A protein surface that sets exposed nonpolar side chains among charged ones asks a binder to cover the former without leaving the latter short of water or polar partners. The target here, a response regulator from an unclassified Pararhizobium (possibly a single domain of it), presents such a site across a helix and nearby loops. All structures and binding outcomes below are predictions, with no experimental measurement behind them.

Target sequence: MSALNTPATFQSVLVLEDNFLIALEAEYILTSLGVETVHIASTIDEAMVIVDQHGLDFALLDVQLGNDNSFAFAALLKERGIPFGFCSGYGDGVSAPAALGNVPKISKPFDQQSFANALESIRDGA

Starting minibinder, 66 residues: SLSEFIEKLKELARRAHENGIIPERFLDNVEEYGELIEKGDGDEERYKRLLEKFEKKIEKLEKKNQ

Here is the predicted structure of the unmutated complex.
Amino acid sequence: MSALNTPATFQSVLVLEDNFLIALEAEYILTSLGVETVHIASTIDEAMVIVDQHGLDFALLDVQLGNDNSFAFAALLKERGIPFGFCSGYGDGVSAPAALGNVPKISKPFDQQSFANALESIRDGA
Amino acid sequence: SLSEFIEKLKELARRAHENGIIPERFLDNVEEYGELIEKGDGDEERYKRLLEKFEKKIEKLEKKNQ
């Protein structure tokens, strides 16, 4: 279904996650929920290339990236009008700055329902 | 079982690293992932499918390097 009546599914999603296996699990879950293309980046530099080269419907950002975090990158996505959500270990221990707005959060270890809820939140965020 | 899944992941990652397919950081990734899923709900079917996907990815990378 690629015509004018395309269903309200996400076609192109970025996953910013530095653990390869966690990224593969996120890709698996997103694909099973109907996402057409999942782009995986393990660094912010890789993610920037993907943002510059592709139209993204949504980005899932790991909060912790080695010794850094993804908050500055999230602010850039917000400026570009790209919806995003955060993924973090233990879920509730780290909060995004309030300036980034109310965005979906997904806790690790992953729960498929949490992904489904996050995608619905992005669709409904109008 | 979950512990057998984690052992298979570690074995595949170690072999791939020894063959120059993946860096040592990836072995750290496997250990981190193993600790993470031990805390989780243990969706065995999802983990089995993920292992199969990982195996195929490693095999594809090994063929490109040969």

The target helix carries F20, L21, I22, L24, Y28 and I29 alongside the acidic E25 and E27, while the loops supply D18, N19 and K108 through D111. The binder faces this site with its second and third helices. Each candidate is made from, and compared with, the best design so far, called the parent.

The L36M variant is set against the parent, and its predicted binding is inferior. Binder L36, on helix 2, lies against target I22, K108 and P109. Methionine reaches the same residues, but binder R46 loses contact with target I29. A flexible, unbranched chain may fill this spot less snugly than a branched one.

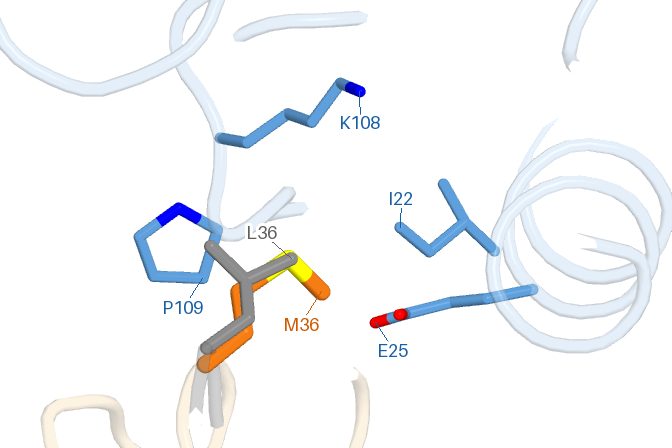
Binder substitution L36M, with the old side chain in gray, the new one in orange, and target I22, E25, K108 and P109 in blue. Here and below, any dashes link polar atoms that lie close in one sampled model; the discussion ignores those that don't recur across predictions.

Introducing L50V is predicted to raise binding to the target. On binder helix 3, leucine contacts target L24 and E25, and valine keeps these while adding L21. The shorter side chain plausibly lets the helix settle more comfortably against the target's nonpolar patch. This candidate becomes the parent.

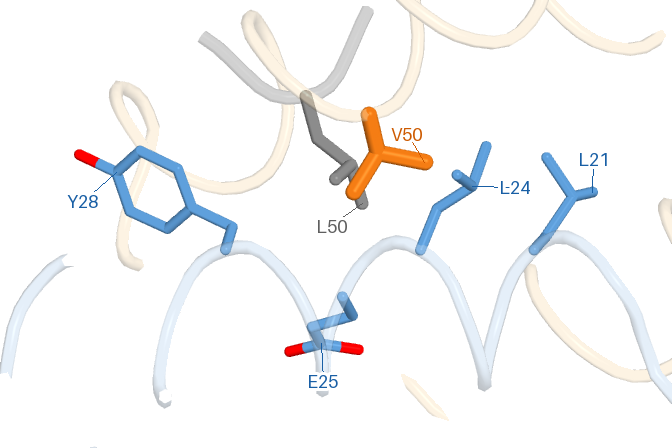
Binder substitution L50V with target L21, L24, E25 and Y28.

Variant D41T has a much lower computed affinity than the parent. D41, in the binder loop between helices 2 and 3, rests against target D111, whereas threonine makes no lasting contact with the target. Binder R46 also loses its packing against target E25 and I29 and its hydrogen bond to the F110 backbone. This suggests that the aspartate helps to position the nearby arginine.

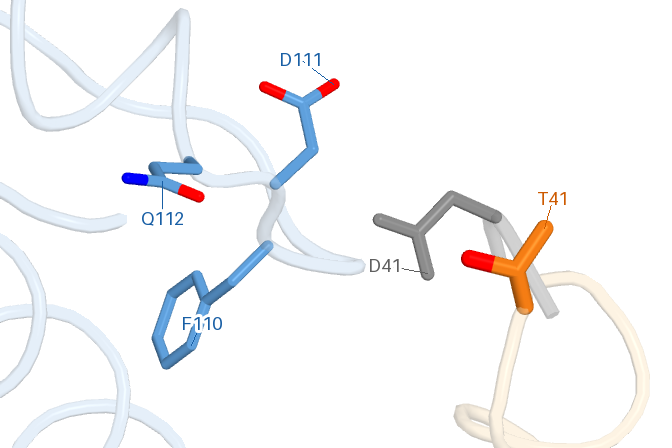
Binder substitution D41T near target F110, D111 and Q112.

The predicted binding verdict on Y33Q is a large decline. From binder helix 2, Y33 lies across target L21, I22 and E25 and hydrogen-bonds to E25. With glutamine, the binder cannot be placed reliably on the target. An amide can form hydrogen bonds, but it probably cannot replace the broad nonpolar face of the ring.

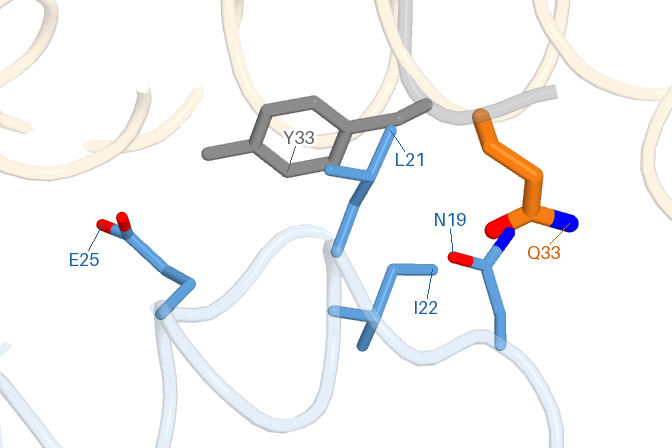
Binder substitution Y33Q with target N19, L21, I22 and E25.

When K39L is set against the parent, modelled binding is essentially indistinguishable. In the parent, this helix 2 lysine only grazes target P109, and leucine does the same. New packing appears elsewhere, between binder E32 and target N19 and between binder K53 and target Y28, without a clear benefit. The position seems peripheral, and the substitution is not kept.

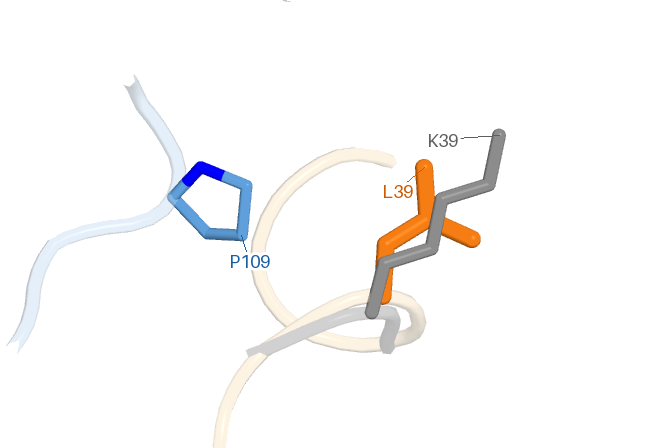
Binder substitution K39L beside target P109.

Introducing V50S is expected to lower binding sharply. Binder V50 sits against target L21, L24 and E25, while serine merely brushes L21 and E25. The salt bridge between binder K53 and target E27 also disappears. Serine is presumably too small and too polar to cover the target leucines, so the advantage of valine is unlikely to come from size reduction alone.

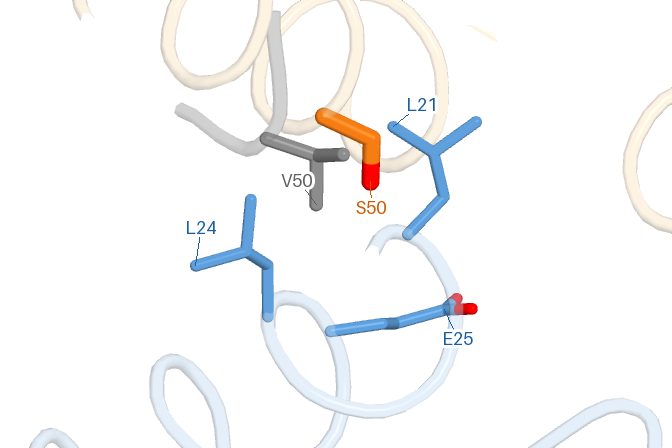
Binder substitution V50S with target L21, L24 and E25.

Variant Y33K shows far lower predicted affinity than the parent. The binder tyrosine's contacts with target L21, I22 and E25 give way to a complex too uncertain to interpret. Lysine could in principle pair with E25, but a complementary charge on a flexible chain appears to be no substitute for an aromatic ring over L21 and I22.

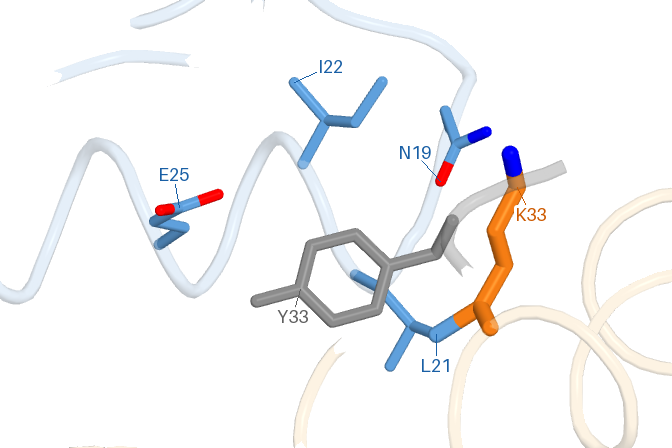
Binder substitution Y33K with target N19, L21, I22 and E25.

For I37M, the computed verdict is greatly worsened binding. Binder I37, on helix 2, hardly reaches target E25, whereas methionine presses against it. At the same time, binder Y33 loses both its hydrogen bond and its packing with E25, and binder R46 loses its packing there too. The longer side chain seems to gain its contact by displacing better partners of the glutamate.

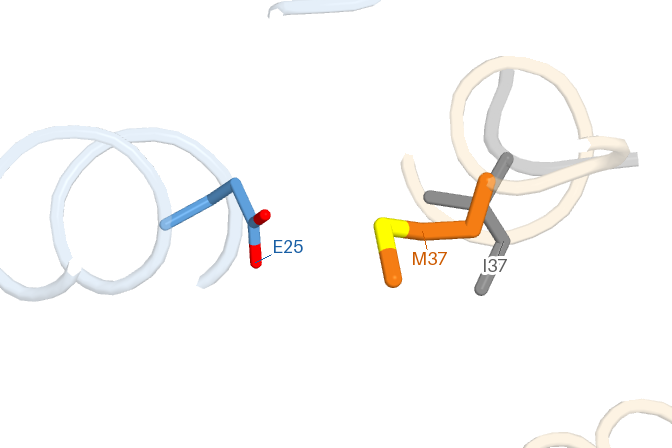
Binder substitution I37M beside target E25.

Compared with the parent, the V50I variant is inferior in predicted binding. Where the binder valine meets target L21, L24 and E25, isoleucine retains only L24. Binder R46 also lets go of target I29 and the F110 backbone. Both side chains are nonpolar and branched at the beta carbon, so the likely fault is extra bulk, consistent with the earlier preference for valine over leucine.

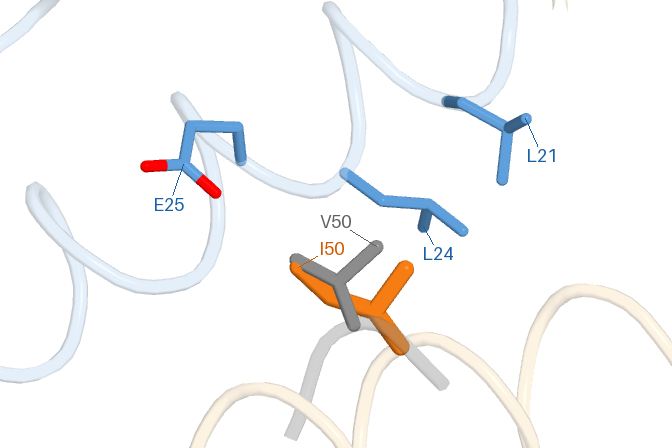
Binder substitution V50I with target L21, L24 and E25.

Introducing Y33M is predicted to weaken binding severely. No dependable binding geometry emerges to replace the one in which binder Y33 covers target L21 and I22 and bonds to E25. Methionine is nonpolar but has neither ring nor hydroxyl. Taken with glutamine and lysine, it suggests that polarity, charge and hydrophobicity are each insufficient here, although these candidates do not separate the ring's contribution from the hydroxyl's.

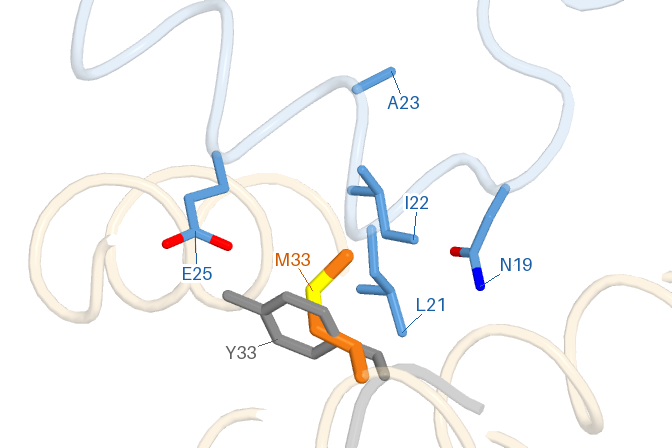
Binder substitution Y33M, with the variant laid onto the parent's pose, alongside target N19, L21, I22, A23 and E25.

Variant D41S falls far below the parent in modelled affinity. The binder loop's contact with target D111 is lost, and serine finds no stable replacement. On helix 3, R46 separates from target I29, and V50 from target L24 and E25. As with threonine, a neutral hydroxyl side chain in this loop appears to unsettle the helix that follows.

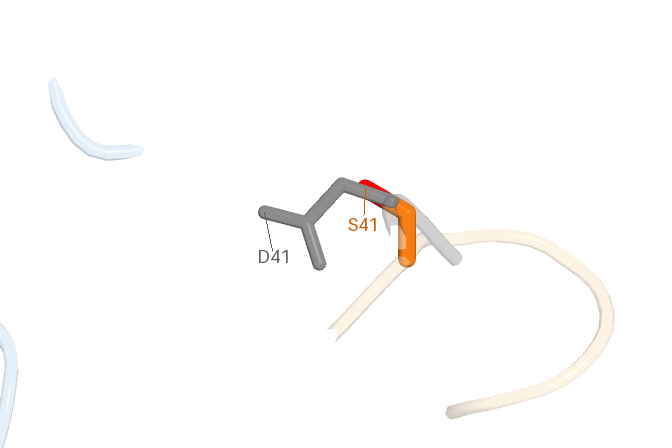
Binder substitution D41S, with the parent laid onto the new pose and no target residue close enough to be drawn.

The verdict for D41E is that predicted binding worsens. Glutamate also fails to keep the binder's contact with target D111, but the rest of the interface holds, and the penalty is smaller than for threonine or serine. Negative charge may therefore supply part of what aspartate offers, and its shorter reach the rest. Because D111 is itself acidic, direct charge attraction to it cannot explain the preference.

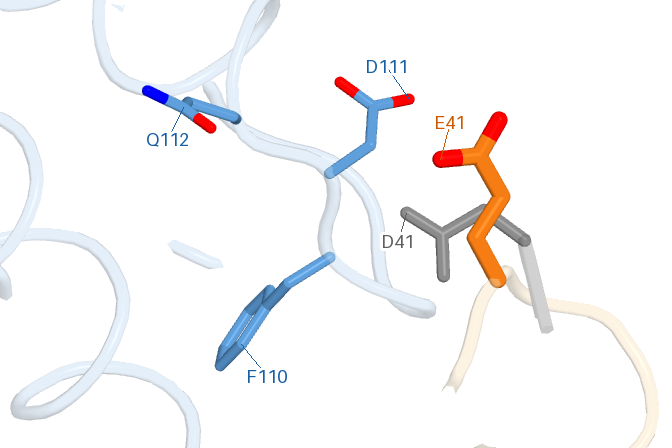
Binder substitution D41E near target F110, D111 and Q112.

Set against the parent, N29G is far inferior in computed binding. Binder N29, on helix 2, nestles against target N19 and hydrogen-bonds to the F20 backbone, while its own backbone bonds to N19. Glycine keeps only that last interaction, and the binder shifts on the target. Binder L36 gains contact with target E25, but binder E32 loses its hydrogen bond to N19, and R46 its packing with E25 and I29. Both the missing amide and glycine's poor helix propensity may contribute.

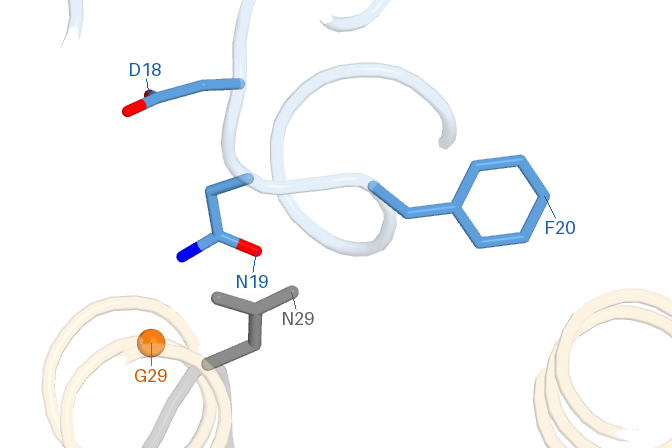
Binder substitution N29G with target D18, N19 and F20.

Introducing G40K is expected to lower binding. This binder loop glycine only skims target P109, whereas lysine forms a salt bridge with E25 and a hydrogen bond to the F110 backbone. However, binder Y33 loses its hydrogen bond and packing with E25, and binder R46 parts from target I29. The lysine engages groups that already have partners, and apparently costs more than it adds. The loop may also miss glycine's backbone freedom.

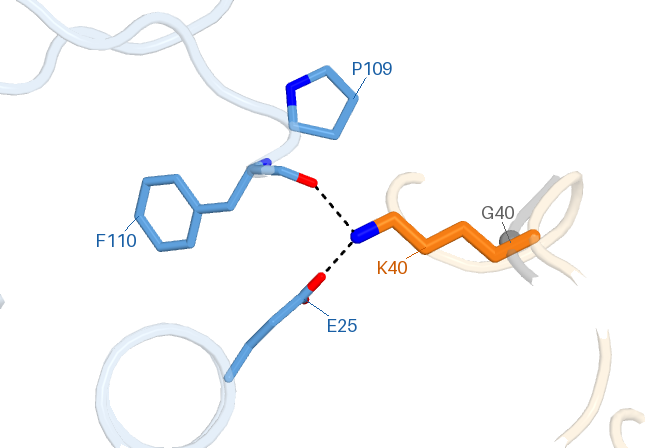
Binder substitution G40K, with the parent laid onto the new pose, alongside target E25, P109 and F110.

Variant L36I has a predicted affinity similar to the parent's. Isoleucine at this binder position meets target I22, K108 and P109 just as leucine does, with no change elsewhere. Given the methionine result, a branched aliphatic side chain seems to suit this spot in either isomer. The parent keeps leucine.

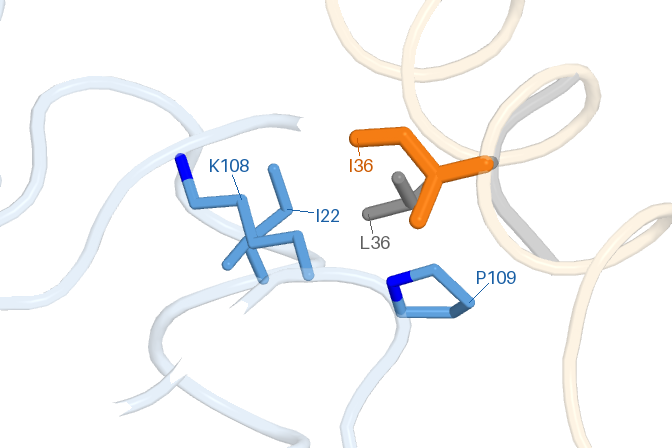
Binder substitution L36I with target I22, K108 and P109.

For K57W, the modelled verdict is improved binding. On binder helix 3, both lysine and tryptophan lie against target F20, but the indole offers a broader, uncharged surface that probably covers the phenyl ring better. Neighboring binder residues also gain contacts, K53 with target Y28 and F54 with target L24. This candidate, L50V+K57W, becomes the parent.

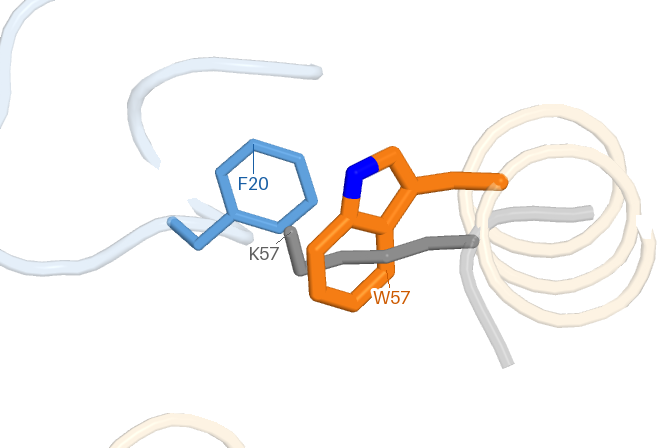
Binder substitution K57W beside target F20.

The F26H variant is set against the new parent, and its predicted binding is inferior. F26, on binder helix 2, also leans on target F20, which histidine scarcely contacts. Binder N29 loses its hydrogen bond to the F20 backbone, and the recently gained contacts of K53 with target Y28 and F54 with target L24 disappear. A smaller, more polar ring is likely a poorer match for this nonpolar residue.

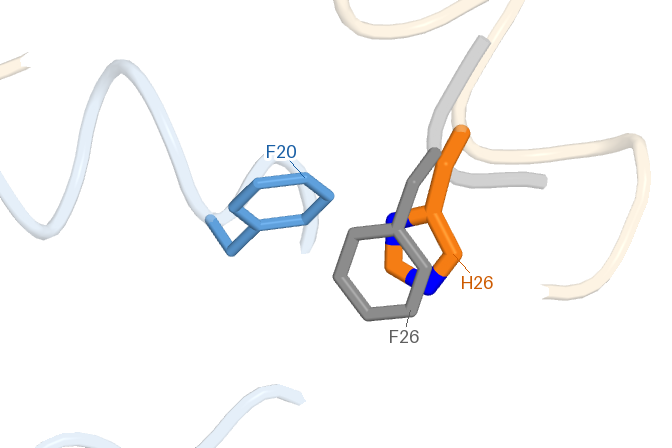
Binder substitution F26H beside target F20.

Introducing F54L is predicted to reduce binding greatly. Binder F54 spans target F20, L21 and L24 from helix 3, whereas leucine reaches only L21. Binder K53 also loses contact with target Y28. Since leucine is still hydrophobic, the size and flat shape of the ring are probably what allow it to bridge the patch.

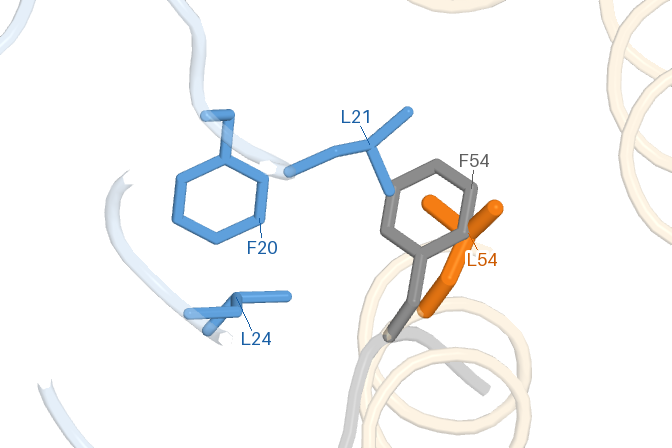
Binder substitution F54L with target F20, L21 and L24.

Variant R25K is similar to the parent in computed affinity. Binder R25, on helix 2, hydrogen-bonds to the target D18 backbone in the starting design but has no persistent target contact in the parent. Lysine keeps the charge and only glances off target S42. Little seems to depend on this exchange, and it is not carried forward.

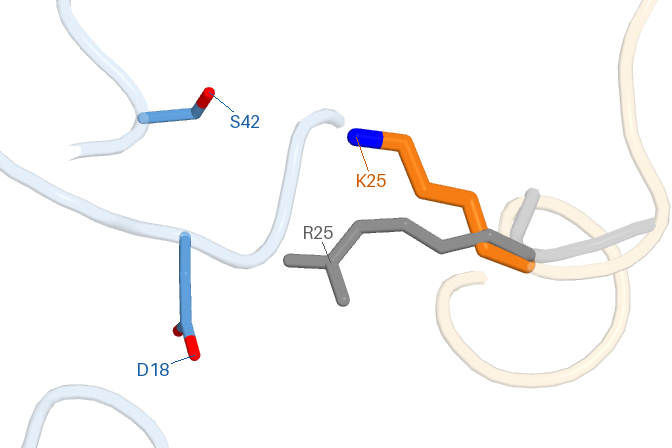
Binder substitution R25K near target D18 and S42.

The best design overall is L50V+K57W. It is predicted to bind far better than the starting design, and its interface is modelled with confidence.

Final sequence: SLSEFIEKLKELARRAHENGIIPERFLDNVEEYGELIEKGDGDEERYKRVLEKFEKWIEKLEKKNQ

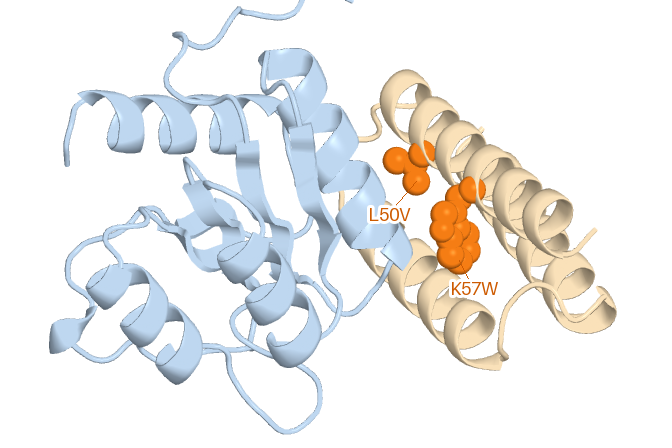
The final complex, with the target in pale blue, the binder in pale orange, and the side chains changed by L50V+K57W as orange spheres.

The predictions favor a binder that covers target F20, L21, I22 and L24 with well-fitted nonpolar side chains. Binder F26, F54 and W57 gather aromatic rings around F20, with F54 extending to L21 and L24. Binder position 33 calls for tyrosine, which combines cover for L21 and I22 with a hydrogen bond to target E25. Position 50 does best with the compact valine, and position 36 accepts leucine or isoleucine.

Around this core, the favored design keeps binder N29 and E32 bonded to target N19, R46 paired with target E25 and the F110 backbone, and K53 paired with target E27, although of these only N29 is tested by substitution. The binder loop does best with G40 and D41, while peripheral positions 25 and 39 tolerate the changes tried. The predictions argue against replacing the interface aromatics with smaller or more flexible residues, making position 50 bulkier or polar, removing the side chain at 29 or the charge at 41, and adding side chains that compete with binder Y33 and R46 for target E25.